# Mutational analysis of a minibinder against a YubB ferredoxin-like protein

The target was a YubB ferredoxin-like domain-containing protein from Bacteroidales.

Target sequence: MPNWCNTALVFEGDKQEIKTLYQTMKKLERRKTPLVANDFGSNWLGCLVEALGGQWKETYCRGTWYSLKCHGNTLRIETETAWDPCIETYDFICKVFPSLTYYYRSEEPMMAEYLTNDGDGRYFKERYIADMNVPDGEFIVEYFNRIEEALQWIAEISGCNIESEADVEALNEQWHTGDNEGYCYLHHYRVV

Starting minibinder, 93 residues: GKLTLEELIEKVREKAKEFGYDDPDDYEDIAQIALAVFSEDLGLDYETKREIKIELQMSEDFWEKVAYMAENGYSLEEIIKFILKKLEELEKQ

Folding the sequences together gives this model.
Amino acid sequence: MPNWCNTALVFEGDKQEIKTLYQTMKKLERRKTPLVANDFGSNWLGCLVEALGGQWKETYCRGTWYSLKCHGNTLRIETETAWDPCIETYDFICKVFPSLTYYYRSEEPMMAEYLTNDGDGRYFKERYIADMNVPDGEFIVEYFNRIEEALQWIAEISGCNIESEADVEALNEQWHTGDNEGYCYLHHYRVV
Amino acid sequence: GKLTLEELIEKVREKAKEFGYDDPDDYEDIAQIALAVFSEDLGLDYETKREIKIELQMSEDFWEKVAYMAENGYSLEEIIKFILKKLEELEKQ
Repeated sequence: MPNWCNTALVFEGDKQEIKTLYQTMKKLERRKTPLVANDFGSNWLGCLVEALGGQWKETYCRGTWYSLKCHGNTLRIETETAWDPCIETYDFICKVFPSLTYYYRSEEPMMAEYLTNDGDGRYFKERYIADMNVPDGEFIVEYFNRIEEALQWIAEISGCNIESEADVEALNEQWHTGDNEGYCYLHHYRVV
Repeated sequence: GKLTLEELIEKVREKAKEFGYDDPDDYEDIAQIALAVFSEDLGLDYETKREIKIELQMSEDFWEKVAYMAENGYSLEEIIKFILKKLEELEKQ
């Protein structure tokens, strides 16, 4: 099983191009047999690449889409892809539909890779993730726009004085060395 | 890099074990860990690491061979070595 990268996406542009993309993807989802034989199913990104006139072998497309929604000039999906958000597929879509641009936020927590292309925060404002397994407590993941919000929240949950990333690292070390192994990670999105 | 091939193999194996990937059938996850260890040893920037990542994932013959190795009794160390040699090849392109 590969380490899965989960991506939230918004495509935005001309209403007719959005509608055409949506209808194409809906037709693929409804097929009894995938457009192209594959191990993912009818919602494989390679099927979309082929339906749009591309060649899946020439486009990185290792994964699936889900949660397809269309609202006027926007189309929203989520993808689950191997290791990486598959931006080549999204670039290809916008090559086929030249009015479209896309914004995404992705996370691959095993290798701690958190990405967004939405530097201005049009759809995705989050820049920090607290990923915690509290000793004798709960597994918690929480998202923040600013580091100060994240540090304050970690302090509240842990009951510890947390004023810096170094304090988070010290807390994490303390939780890893106990009999009830826990962890506390504060991750940063890379704006690409 | 700073590490010999044998040192890289051991570091990948140890890190994979920490993640719970200690079986040849975990070769996809192990390959991602191998890329992380390899990239760190060479000091590769994000963009270079990503290029290698995508090239590796699209290397159909490589994955066919690794799957064969996992199905035919090759050791975890043999699989890690094969992965690391492929990464070296891709980095040199």

All structures and binding outcomes below were computed, and none was measured experimentally.

## Step 1: E28D+Q32H

In the binder's second helix, Glu28 packed on target Pro2 and formed a salt bridge with Arg62, while Gln32 hydrogen-bonded to Asn3 and packed on Asn3, Trp83 and Met111. E28D+Q32H produced tighter predicted binding and became the working design. Both positions kept their contacts, Asp28 added a hydrogen bond to Trp83, and His32 also packed on Glu108. Either addition could have contributed.

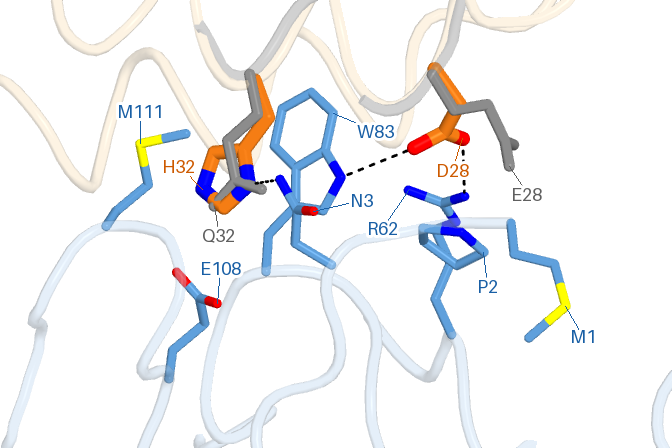
E28D+Q32H near target Asn3, Arg62 and Trp83, with old side chains gray, new ones orange and target residues blue. These views use one predicted model apiece and draw its polar contacts as dashes; the text follows the consensus of the predictions, so the two can differ.

## Step 2: L35V+A36H

Further along helix 2, Leu35 only grazed target Trp83, and Ala36 only grazed Met111. After L35V+A36H, the binder showed a computed gain in affinity, and both mutations were carried forward. Val35 remained marginal, whereas His36 packed on Met111 and Glu113, and binder Arg50 gained a hydrogen bond to the target's Pro85 backbone. The larger residue at 36 plausibly filled unused space, although it was not tested alone.

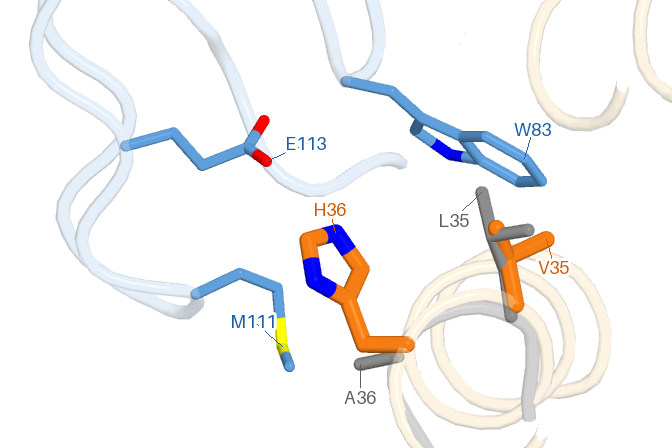
L35V+A36H beside target Trp83, Met111 and Glu113.

## Step 3: Y46D+M58D

In helix 3, Tyr46 lay against target Leu115 and Arg190, and Met58 against Glu58, Thr59 and Tyr60. Carrying Y46D+M58D, the binder was predicted to be far weaker than the working design, and no reliable complex emerged. Short carboxylates probably could not replace the lost packing surface, and Asp58 may have been repelled by target Glu58.

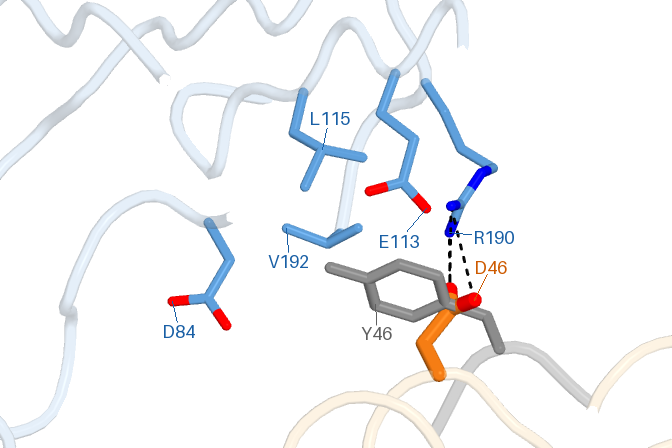
Y46D near target Leu115 and Arg190.

## Step 4: D28I+H32S

Binder Asp28 bonded to target Arg62 and Trp83, and His32 sat among Asn3, Trp83, Glu108 and Met111. The modelled effect of D28I+H32S on binding was strongly unfavorable. The binder could not be placed with confidence. Isoleucine cannot form a salt bridge and serine offers little packing surface, so either mutation might have been responsible.

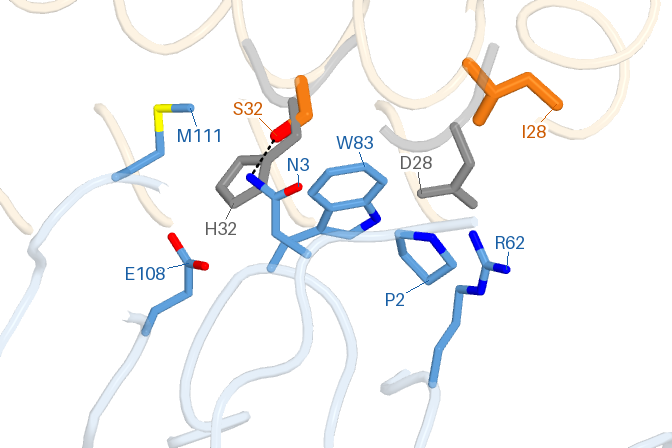
D28I+H32S near target Asn3, Arg62 and Trp83.

## Step 5: D29L+H32I

Asp29, in helix 2, packed on target Pro2 and hydrogen-bonded to the backbone of Asn3, a residue also bonded by binder His32. D29L+H32I made for a much worse predicted binder, with no dependable binding geometry. Neither aliphatic side chain can hydrogen-bond, which probably left the target's N-terminal loop short of polar partners.

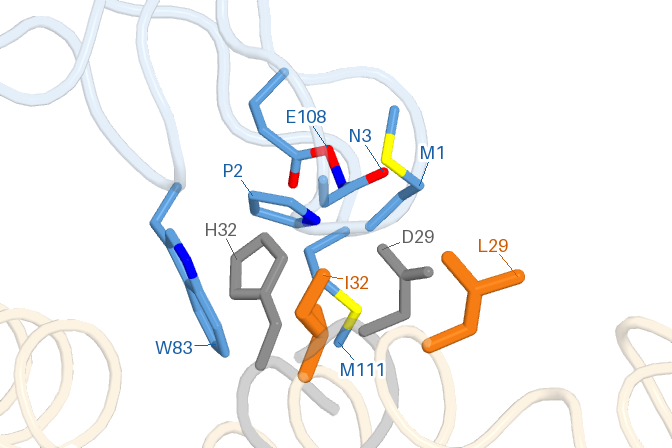
D29L+H32I beside target Pro2, Asn3 and Trp83.

## Step 6: R50H

Arg50, in helix 3, formed a salt bridge with target Glu88, packed on Ile87 and hydrogen-bonded to the Pro85 backbone. Predicted affinity after R50H was reduced. His50 packed on Asp84 and hydrogen-bonded to Glu88, but lost the salt bridge and the Pro85 and Ile87 contacts. This acidic patch appeared to prefer the reach and charge of arginine.

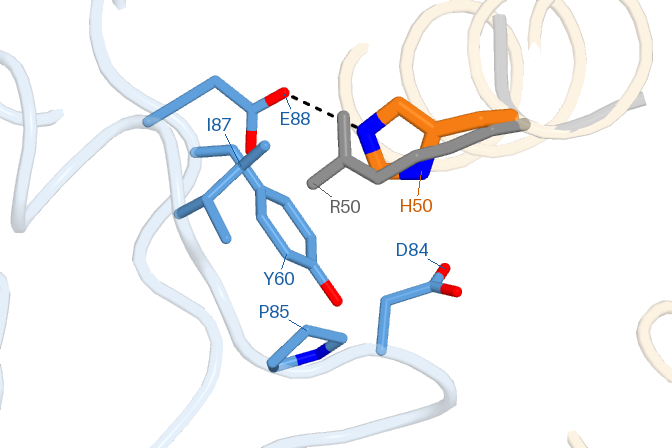
R50H among target Asp84, Pro85, Ile87 and Glu88.

## Step 7: H32W

Binder His32 combined a hydrogen bond to target Asn3 with packing on Trp83, Glu108 and Met111. H32W produced far weaker computed binding, and the binder's placement became uncertain. The indole was probably too bulky for a site enclosed by these residues.

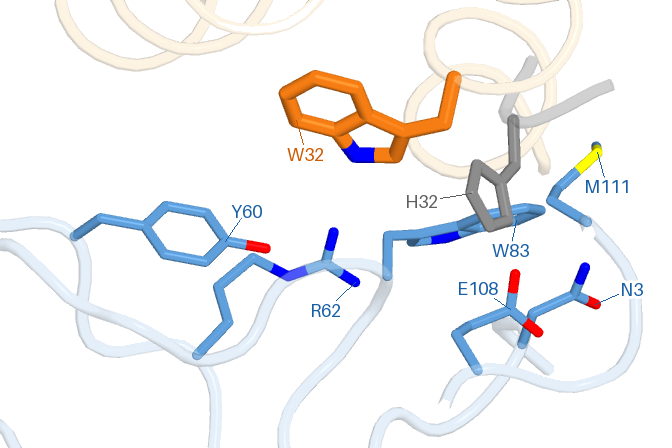
H32W among target Asn3, Trp83, Glu108 and Met111.

## Step 8: F19L+Y46Q

Phe19, in helix 1, rested on target Met110, and Tyr46 spanned Leu115 and Arg190. After F19L+Y46Q, the binder showed a large loss in predicted affinity. Leu19 still reached Met110, but Gln46 kept only Arg190. The loss of Leu115 packing was a plausible cause, although the smaller residue at 19 may also have mattered.

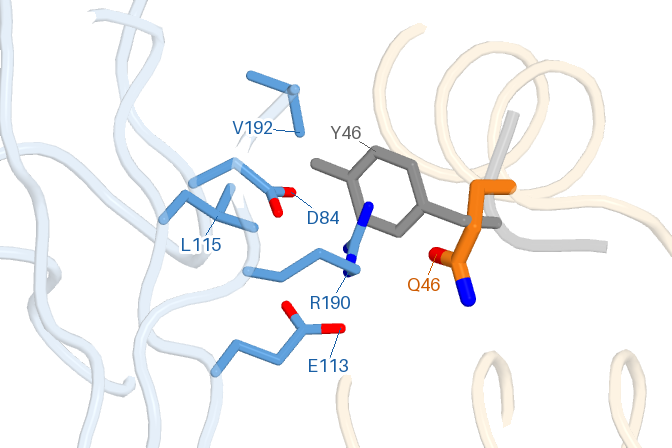
Y46Q near target Leu115 and Arg190.

## Step 9: H32Q

H32Q restored the binder's original glutamine where histidine had packed on target Asn3, Trp83, Glu108 and Met111. Carrying it, the binder was expected to be weaker than the working design. Gln32 hydrogen-bonded to both Asn3 and Glu108 but no longer packed on either. The flat, compact imidazole thus seemed worth more than an extra hydrogen bond.

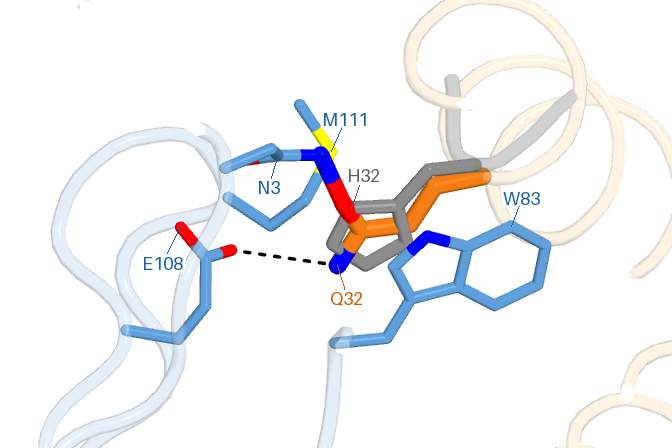
H32Q among target Asn3, Trp83, Glu108 and Met111.

## Step 10: K53F+Q57N

In helix 3, Lys53 formed salt bridges with target Asp84 and Glu113, Gln57 hydrogen-bonded to Tyr60 and Arg62, and both packed on Trp83. The computed effect of K53F+Q57N was strongly unfavorable, and no trustworthy complex was obtained. Phenylalanine removed the charge facing the carboxylates, and asparagine may have been too short to reach glutamine's partners.

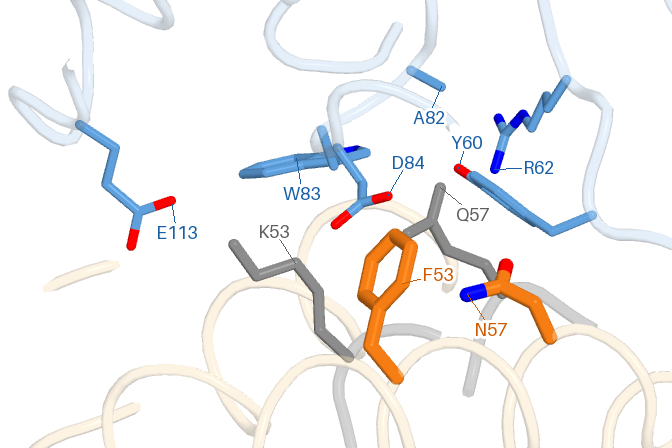
K53F+Q57N near target Tyr60, Arg62, Trp83, Asp84 and Glu113.

## Step 11: D28E

D28E returned the binder to glutamate where aspartate had contacted target Pro2, Arg62 and Trp83. It made for a worse predicted binder. Glu28 retained the Pro2 packing and the Arg62 salt bridge but lost the hydrogen bond to Trp83. With charge unchanged, the shorter side chain apparently positioned its carboxylate better. Together with step 9, this indicated that both step 1 mutations helped.

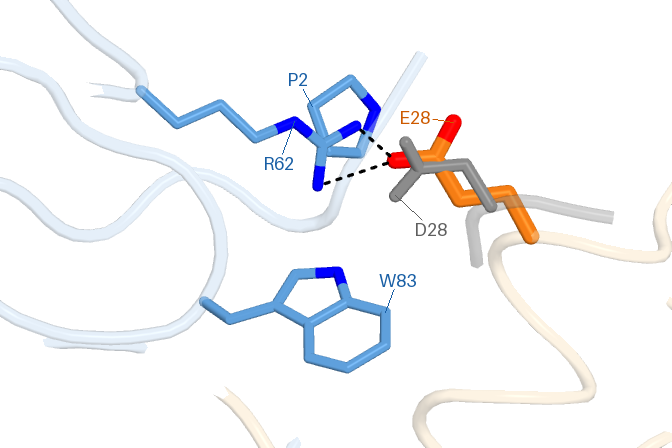
D28E beside target Pro2, Arg62 and Trp83.

## Step 12: H32M+R50H

Binder His32 hydrogen-bonded to target Asn3, and Arg50 paired with Glu88. Modelled affinity after H32M+R50H was greatly reduced, leaving no credible bound arrangement. Because R50H alone had been less damaging, methionine probably added to the loss, lacking both the ring and the polar nitrogens of histidine.

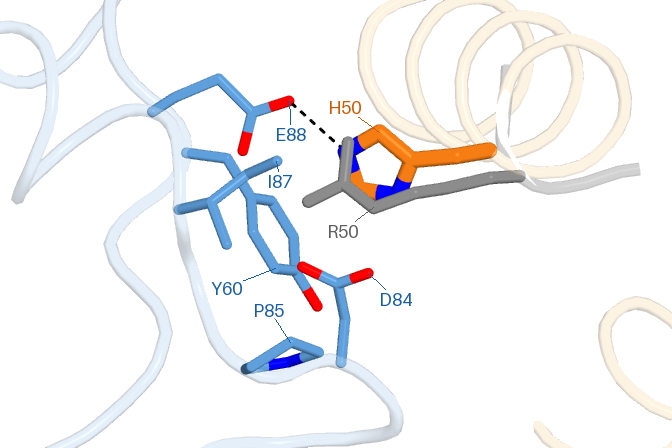
R50H near target Asp84, Pro85, Ile87 and Glu88.

## Step 13: H36G+R50Y

Binder His36 covered target Met111 and Glu113, while Arg50 engaged Pro85, Ile87 and Glu88. H36G+R50Y produced much weaker predicted binding. Gly36 made no persistent contact. Tyr50 packed on Asp84, Ile87 and Glu88 and hydrogen-bonded to Glu88, but, like histidine, lacked the salt bridge and the Pro85 bond. Glycine may also have destabilized helix 2.

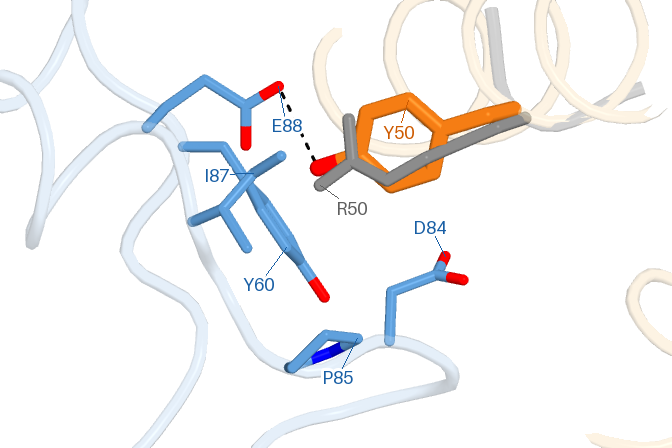
R50Y among target Asp84, Pro85, Ile87 and Glu88.

## Step 14: D28Q+I54Y

Binder Asp28 paired with target Arg62, and Ile54, in helix 3, packed on Tyr60. After D28Q+I54Y, the binder showed a steep loss in computed affinity and had no well-defined position on the target. Glutamine removed the charge opposite Arg62, and tyrosine may have crowded Tyr60, but these effects could not be separated.

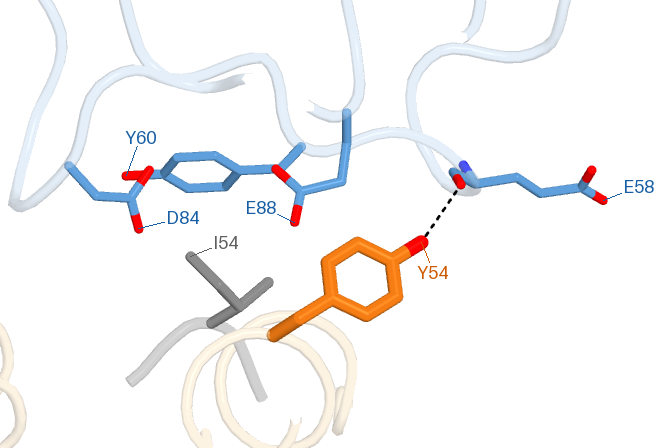
I54Y near target Tyr60, Asp84 and Glu88.

## Step 15: Y46I+W63Y

Binder Tyr46 packed on target Leu115 and Arg190, and Trp63, in helix 4, on Trp83. Carrying Y46I+W63Y, the binder was predicted to be far weaker, and the modelled complex was unreliable. Both replacements were smaller and may have left gaps at the interface or, for position 63, within the binder itself.

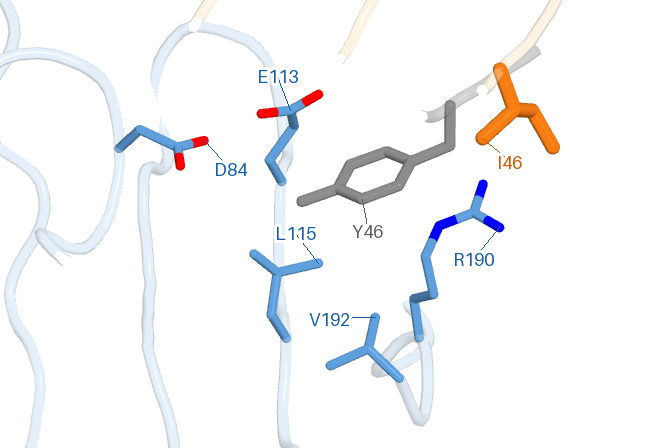
Y46I laid onto the working design's pose, near target Leu115 and Arg190.

## Step 16: Y46L

Y46L altered only the binder ring lying against target Leu115 and Arg190. Its predicted effect on binding was unfavorable. Leu46 kept Leu115 but lost Arg190, and along the same helix Arg50 lost its bond to Pro85, Ile54 its packing on Tyr60 and Gln57 its bond to Tyr60. Leucine and glutamine had each retained a different partner, suggesting that tyrosine's breadth was needed to span both.

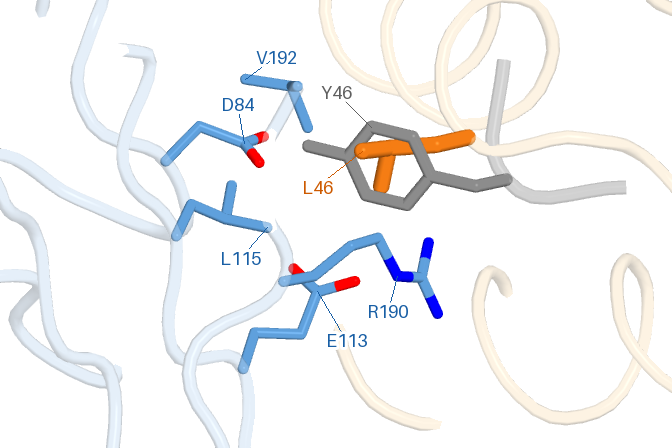
Y46L near target Leu115 and Arg190.

## Step 17: Q57Y+M58L

Binder Gln57 hydrogen-bonded to target Tyr60 and Arg62, and Met58 packed along Glu58, Thr59 and Tyr60. Q57Y+M58L made for a much worse binder in the predictions. Tyr57 packed on Tyr60 and Trp83 without those hydrogen bonds, and Leu58 only brushed Tyr60. This surface probably preferred a flexible amide and an unbranched neighbor, though neither mutation was isolated.

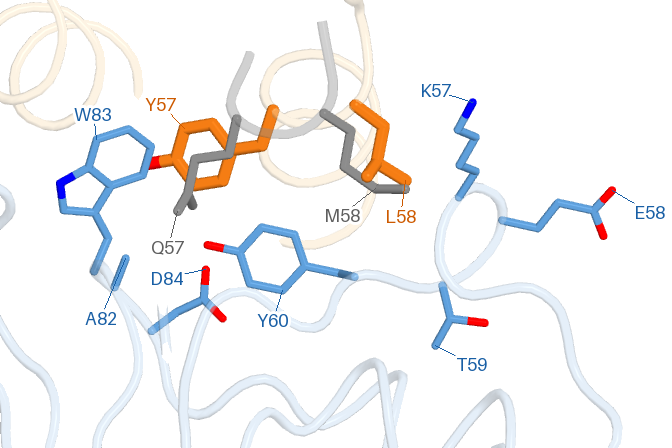
Q57Y+M58L near target Glu58, Thr59, Tyr60 and Trp83.

## Step 18: D29N

Binder Asp29 packed on target Pro2 and hydrogen-bonded to the Asn3 backbone. Predicted affinity after D29N was improved, and the mutation was retained. Asn29 gave up the Pro2 packing but hydrogen-bonded to the Met1 backbone and to Asn3. An amide can both donate and accept hydrogen bonds, which probably suited the target's N-terminus better than a carboxylate.

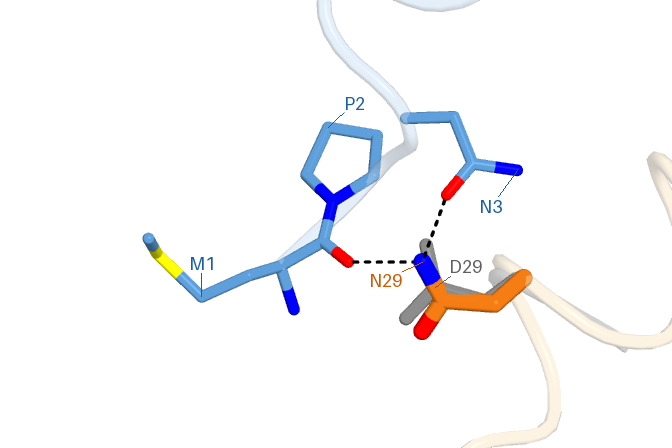
D29N beside target Met1, Pro2 and Asn3.

## The resulting design

The best design overall carried E28D+D29N+Q32H+L35V+A36H, all in helix 2. Its interface was modelled with confidence, and it was predicted to bind far better than the starting design.

Final sequence: GKLTLEELIEKVREKAKEFGYDDPDDYDNIAHIAVHVFSEDLGLDYETKREIKIELQMSEDFWEKVAYMAENGYSLEEIIKFILKKLEELEKQ

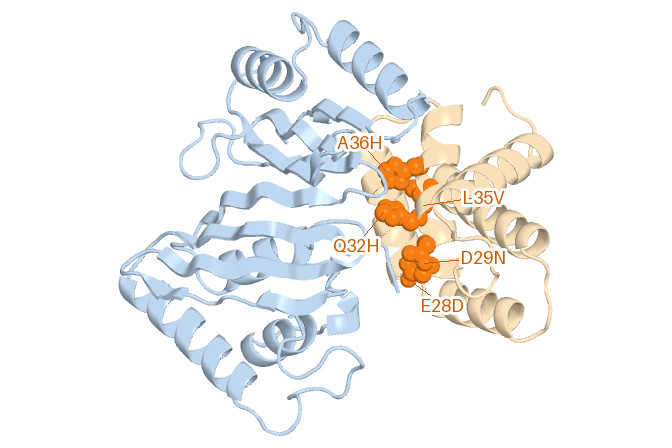
The final complex, with the target pale blue, the binder pale orange and side chains that differ from the start as orange spheres.

## What the predictions favored

The interface centered on target Trp83, which was surrounded by binder Ala31, His32, Lys53, Leu56, Gln57 and Trp63. On helix 2, the predictions favored compact polar side chains: aspartate at 28 for target Arg62 and Trp83, asparagine at 29 for the N-terminus, and histidine at 32 for both hydrogen bonding and packing. Histidine at 36, over Met111 and Glu113, was probably useful too.

On helix 3, they favored tyrosine at 46 to span target Leu115 and Arg190, and arginine at 50 to reach Pro85 and Glu88. Paired mutations also supported, less directly, keeping Lys53 opposite target Asp84 and Glu113, and Ile54, Gln57 and Met58 around Tyr60.

The predictions argued against lengthening residue 28, placing bulky or nonpolar residues at 32, removing the ring at 46, and exchanging charged or amide side chains for aromatic ones where the target offered polar partners.